Side-chain changes in a minibinder against ArsC

The target is the protein ArsC from Actinomycetes.

Target sequence: MTTTAQTTPQVVFACVRNGGRSVISRVLTEHYAGGRVIALSAGTQPGDHIHPEVAAVLEKLGLDTSGEQPKLLTRDTVAASTMAITLGCGEECPYVPGVKYVDWPVADPGGQDEDTVREIIADLDSRVRNLLVELVPDIKLPPSVLDER

The site centres on a target loop running from Gly90 to Gly98, which includes Glu91, Pro94, Tyr95, Val96 and Pro97. It also takes in a helix bearing Arg75, Asp76 and Ala79, and a strand bearing Tyr101, Val102 and Asp103.

Starting binder, 92 residues: NKNLSDEERKEALRERFEKEMEKMFEFVKKRMIRKGLEDQIDDLREQVNEKSEEFKEYLENEDFEDVFEFDVEYIDKKGKKIIQNVIFLFNQ

The binder meets this site through its first helix and two strands. Each candidate is compared with the parent sequence, the best design up to that point, and all changes are in the binder. Every verdict on binding comes from a computed assessment of a modelled interface, so neither structures nor outcomes are measured.

1. Asn85Gln ranks better and becomes the parent sequence. This position in the binder's second strand keeps its backbone hydrogen bond with target Tyr95 but stops resting against Pro94. Binder Glu69 gains a salt bridge with target Arg75, while binder Leu89 loses contact with that arginine. The benefit may therefore be indirect, coming from the new charge pair.

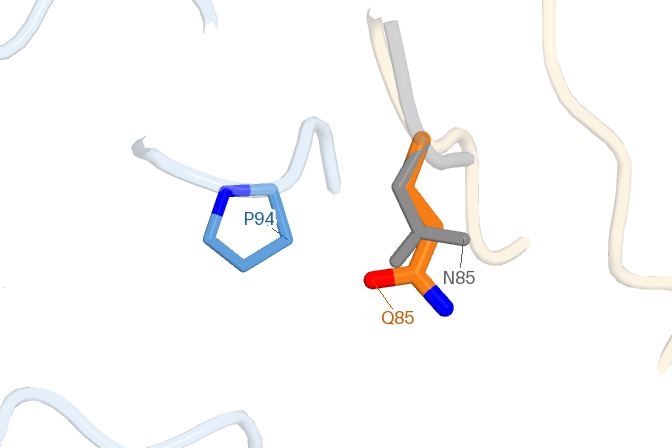
Asn85Gln beside target Pro94, with the old side chain in gray, the new one in orange and the target in blue. Only one of the repeated predictions is pictured each time, with dashes for its possible hydrogen bonds; the text counts only contacts that most of the models share.

2. Arg31His + Ile87Leu ranks far worse. In the parent, helix residue Arg31 lies against target Gly90 and forms a salt bridge with Glu91, while strand residue Ile87 touches target Arg75. The candidate cannot be placed reliably on the target. A shorter, mostly neutral histidine would probably forfeit the salt bridge, though either change could contribute.

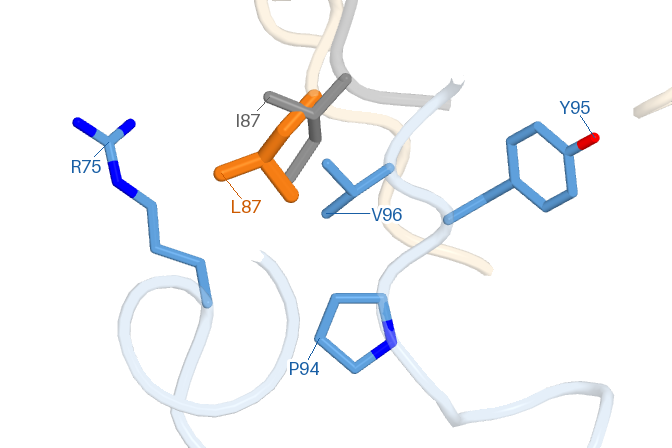
Ile87Leu with target Arg75, Pro94, Tyr95 and Val96.

3. Phe27His + Arg31His + Glu69Asp + Ile87Leu is a poorer predicted binder. His27 still meets target Tyr95 and Tyr101, Asp69 still pairs with target Arg75, and Leu87 adds contact with target Val96. However, His31 makes no salt bridge to target Glu91, and binder Tyr74 and Glu20 lose their hydrogen bonds to target Glu91 and Gly98, respectively. These polar losses plausibly explain the decline, but not why it is milder than in candidate 2.

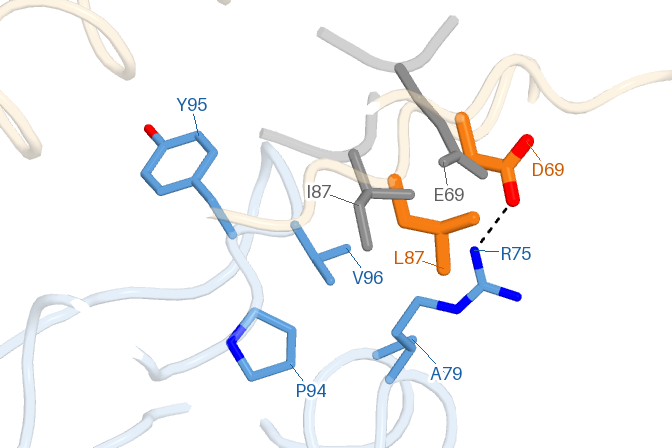
Ile87Leu and Glu69Asp with target Arg75, Ala79, Pro94, Tyr95 and Val96.

4. Glu69Arg + Leu89Val is predicted to impair binding severely. On the binder's first strand, Arg69 puts a positive charge near target Arg75, probably turning attraction into repulsion. The smaller Val89 also gives up leucine's faint contact with target Ala79 and Val96.

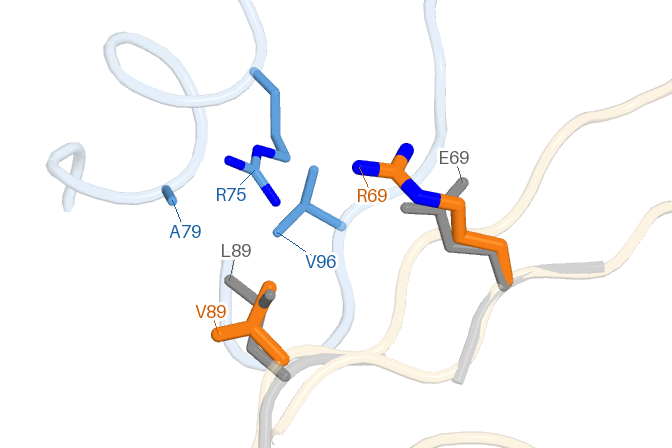
Leu89Val and Glu69Arg with target Arg75, Ala79 and Val96.

5. With Glu20Met + Ile82Lys, the design ranks much lower. The parent's Glu20, in the helix, rests on target Pro97 and hydrogen bonds to the Gly98 backbone, a bond methionine is ill suited to make. Binder Ile82, in the second strand, lies against target Glu91. No dependable model of the complex emerges, so the cause remains uncertain.

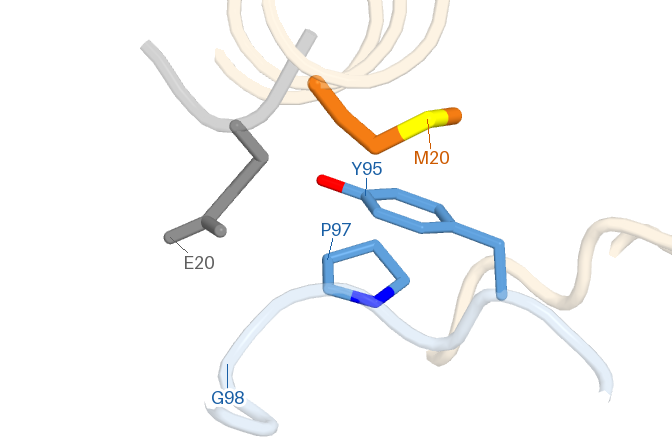
Glu20Met with target Tyr95, Pro97 and Gly98.

6. Lys35Glu + Tyr74Glu + Ile83His + Phe88Ile is a far poorer predicted binder. In the parent, target Glu91 receives a salt bridge from Lys35, a hydrogen bond from Tyr74 and a glancing touch from Ile83, while binder Phe88 covers target Pro97. The new contacts cannot be trusted, but two added acids near Glu91 would be expected to repel it.

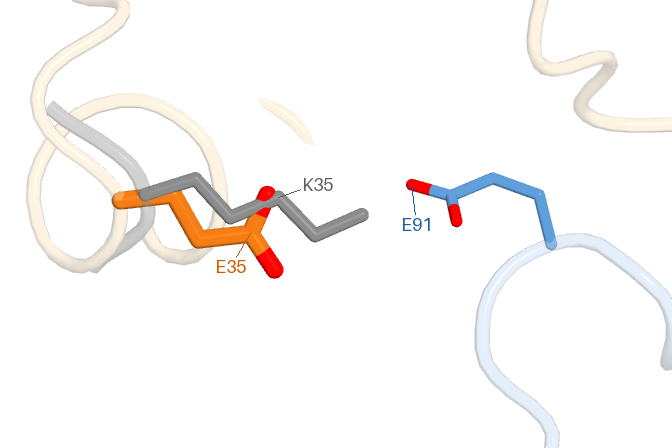
Lys35Glu, laid onto the parent's pose, with target Glu91.

7. Arg31Thr ranks lower. Threonine only grazes target Glu91, losing arginine's salt bridge and its packing against Gly90 and Glu91. Binder Tyr74 and Gln84 also stop packing against that glutamate. This single change suggests that a long, basic side chain both reaches the loop and supports neighbouring contacts.

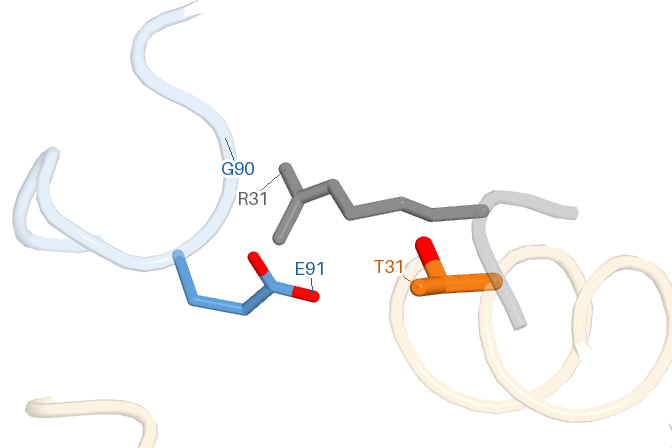
Arg31Thr with target Gly90 and Glu91.

8. Phe27Glu + Arg31Gln ranks far worse. The parent's Phe27 sits against target Tyr95 and Tyr101, an aromatic surface likely to suit a carboxylate poorly, and glutamine at binder position 31 has no charge to offer target Glu91. Both explanations are inferences, since the candidate's position on the target is unresolved.

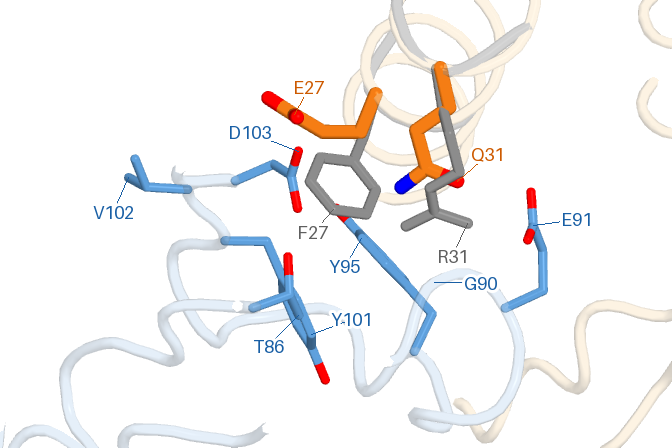
Phe27Glu and Arg31Gln, laid onto the parent's pose, with target Thr86, Gly90, Glu91, Tyr95, Tyr101, Val102 and Asp103.

9. Met24Phe + Leu89Tyr is predicted to improve binding, and both changes are carried forward. Helix residue Phe24 lies against target Tyr95, as methionine does in the parent. Tyr89 settles onto target Ala79 and Val96, which leucine scarcely reaches. The rings may fill the interface better, outweighing lost packing between binder Gln84 and target Glu91, but neither is tested alone.

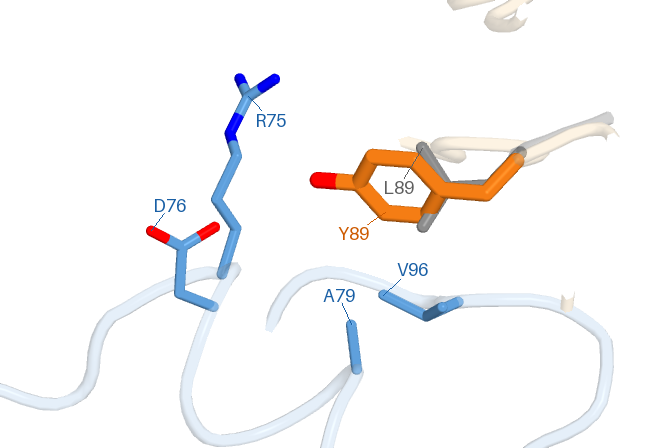
Leu89Tyr with target Arg75, Asp76, Ala79 and Val96.

10. Ile82Lys + Ile83Ser ranks higher and becomes the parent sequence. Lys82 retains packing against target Glu91 and adds a salt bridge, while Ser83, like isoleucine, only brushes it. Binder Arg31 and Gln84 gain packing with target Gly90 and Glu91, respectively. The charge pair is a plausible contributor, which casts suspicion on Glu20Met in candidate 5, although the surrounding sequence differs.

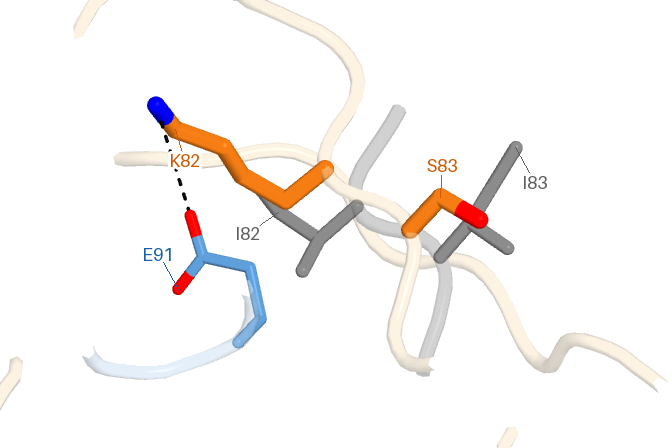
Ile82Lys and Ile83Ser with target Glu91.

11. Arg31Glu + Ile87Val gives a poorer predicted binder. Val87 preserves the contacts with target Arg75 and Tyr95, but Glu31 leaves target Gly90 and Glu91, probably through charge repulsion. The salt bridge from binder Arg34 to target Asp103 also disappears, as does the hydrogen bond from binder Glu20 to target Gly98. A new hydrogen bond between binder Tyr89 and target Asp76 apparently cannot compensate.

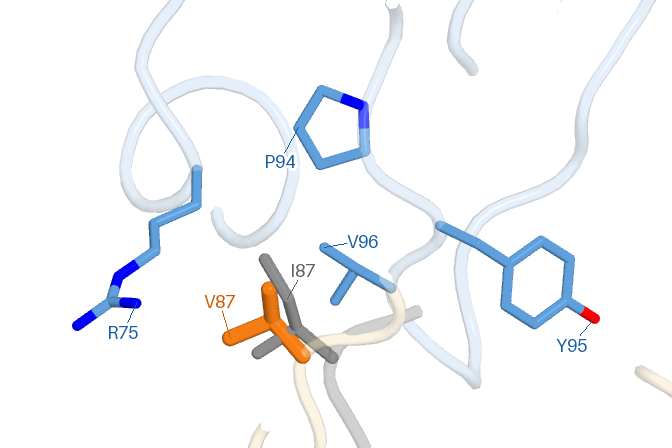
Ile87Val with target Arg75, Pro94, Tyr95 and Val96.

12. Gln85Asn ranks about the same, so the parent keeps Gln85. Both residues bond to target Tyr95 through the backbone, which needs no particular amide side chain. Since this undoes the first change at no clear cost, glutamine's earlier advantage seems to depend on context.

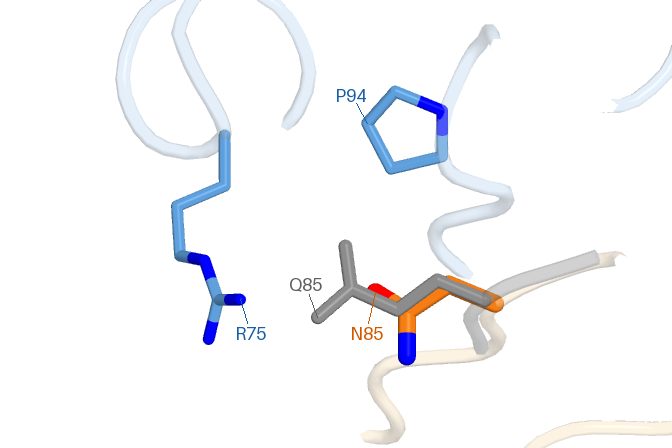
Gln85Asn with target Arg75 and Pro94.

13. Arg16Lys + Glu69Tyr is predicted to impair binding. Helix position 16 loses only a marginal contact with target Pro97, whereas position 69 loses its salt bridge with target Arg75 and gains nothing stable in return. The missing acid is the likelier cause, in line with candidate 4.

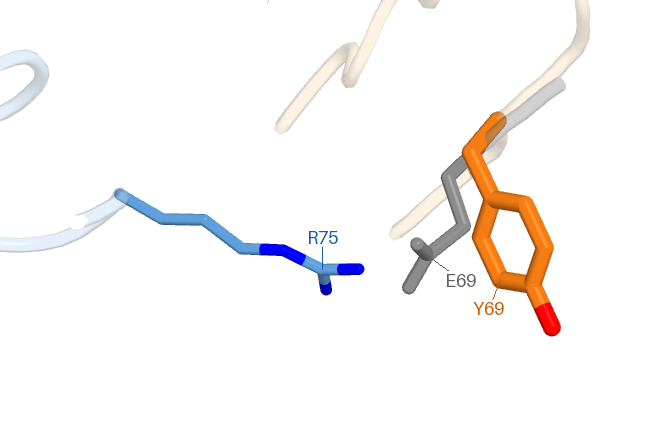
Glu69Tyr with target Arg75.

14. Lys82Arg + Gln85Glu leaves the ranking essentially unchanged and is not kept. Arg82 reproduces lysine's packing and salt bridge with target Glu91. Glu85 retains the backbone bond to target Tyr95 and adds a salt bridge with Arg75. The contacts do not explain why this extra pair brings no gain.

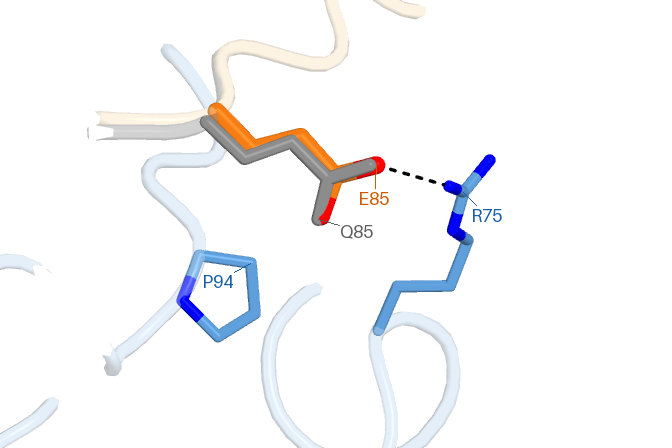
Gln85Glu with target Arg75 and Pro94.

15. Arg31Pro ranks much lower. Position 31 loses contact with target Gly90 and Glu91, and binder Lys82 loses both its packing and its salt bridge with Glu91, though binder Ile87 gains contact with target Val96. Proline may also distort the helix here, which could explain a larger penalty than threonine's.

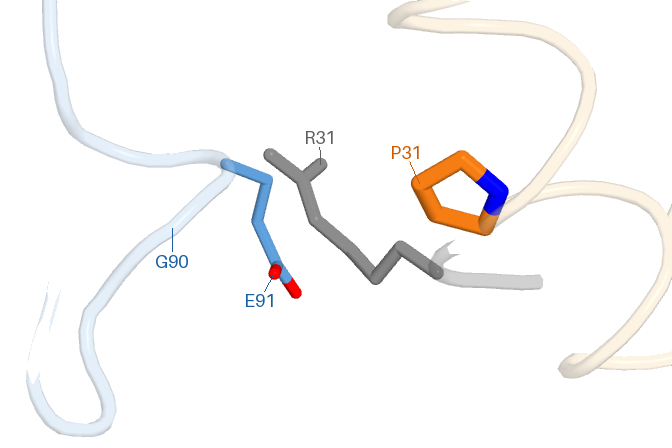
Arg31Pro with target Gly90 and Glu91.

16. Lys2Pro + Lys23Pro + Glu73Thr + Phe90Leu is a better predicted binder, and all four changes are kept. Loop positions 2 and 90 and strand position 73 make no lasting target contact before or after, and helix position 23 still only skims target Tyr95. Elsewhere, binder Phe27 extends onto target Val102 and Asp103, binder Glu20 trades its hydrogen bond to target Gly98 for packing, and binder Val86 leaves target Tyr95. A small shift of the helix is possible, but the changed residues' own contacts do not explain the gain.

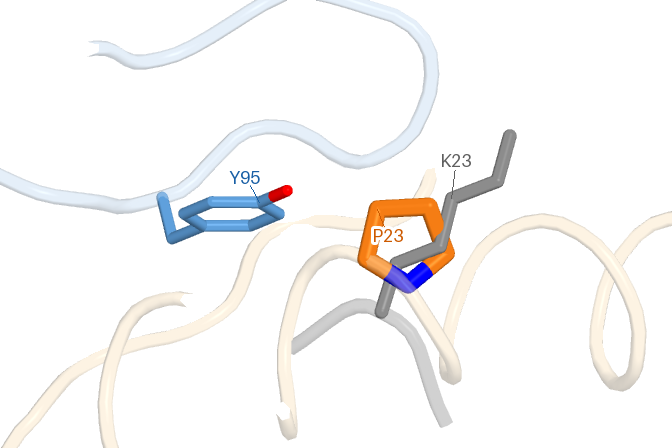
Lys23Pro with target Tyr95.

Candidate 16 is the best overall, ranking far better than the starting binder, with a confidently predicted interface. It carries Lys2Pro + Lys23Pro + Met24Phe + Glu73Thr + Ile82Lys + Ile83Ser + Asn85Gln + Leu89Tyr + Phe90Leu.

Final sequence: NPNLSDEERKEALRERFEKEMEPFFEFVKKRMIRKGLEDQIDDLREQVNEKSEEFKEYLENEDFEDVFEFDVTYIDKKGKKKSQQVIFYLNQ

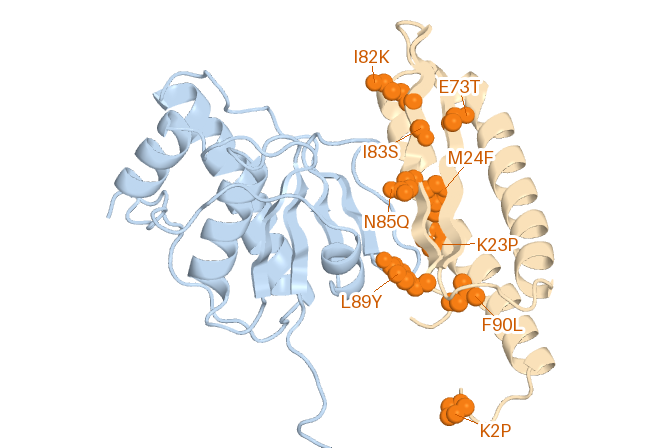
The whole final complex, with the target in pale blue, the binder in pale orange and side chains that differ from the start as orange spheres.

The predictions favor a binder that surrounds target Glu91 with basic and hydrogen-bonding side chains: Arg31, Lys35, Tyr74, and lysine or arginine at 82. Every candidate that replaces Arg31 ranks lower. They also favor an acid at binder position 69 to meet target Arg75, and the final model pairs binder Arg34 with target Asp103.

The binder's second strand holds target Tyr95 through backbone bonds at positions 85 and 87, with several polar side chains tolerated at 85. Around it, the favored designs use aromatic and other nonpolar groups: Phe24 and Phe27 against target Tyr95, Phe27 also against target Tyr101, Val86 and Phe88 alongside Glu20 against target Pro97, and Tyr89 against target Ala79 and Val96. The predictions argue against acids facing target Glu91 or the tyrosine patch, a positive charge facing target Arg75, and a shorter side chain, especially proline, at binder position 31.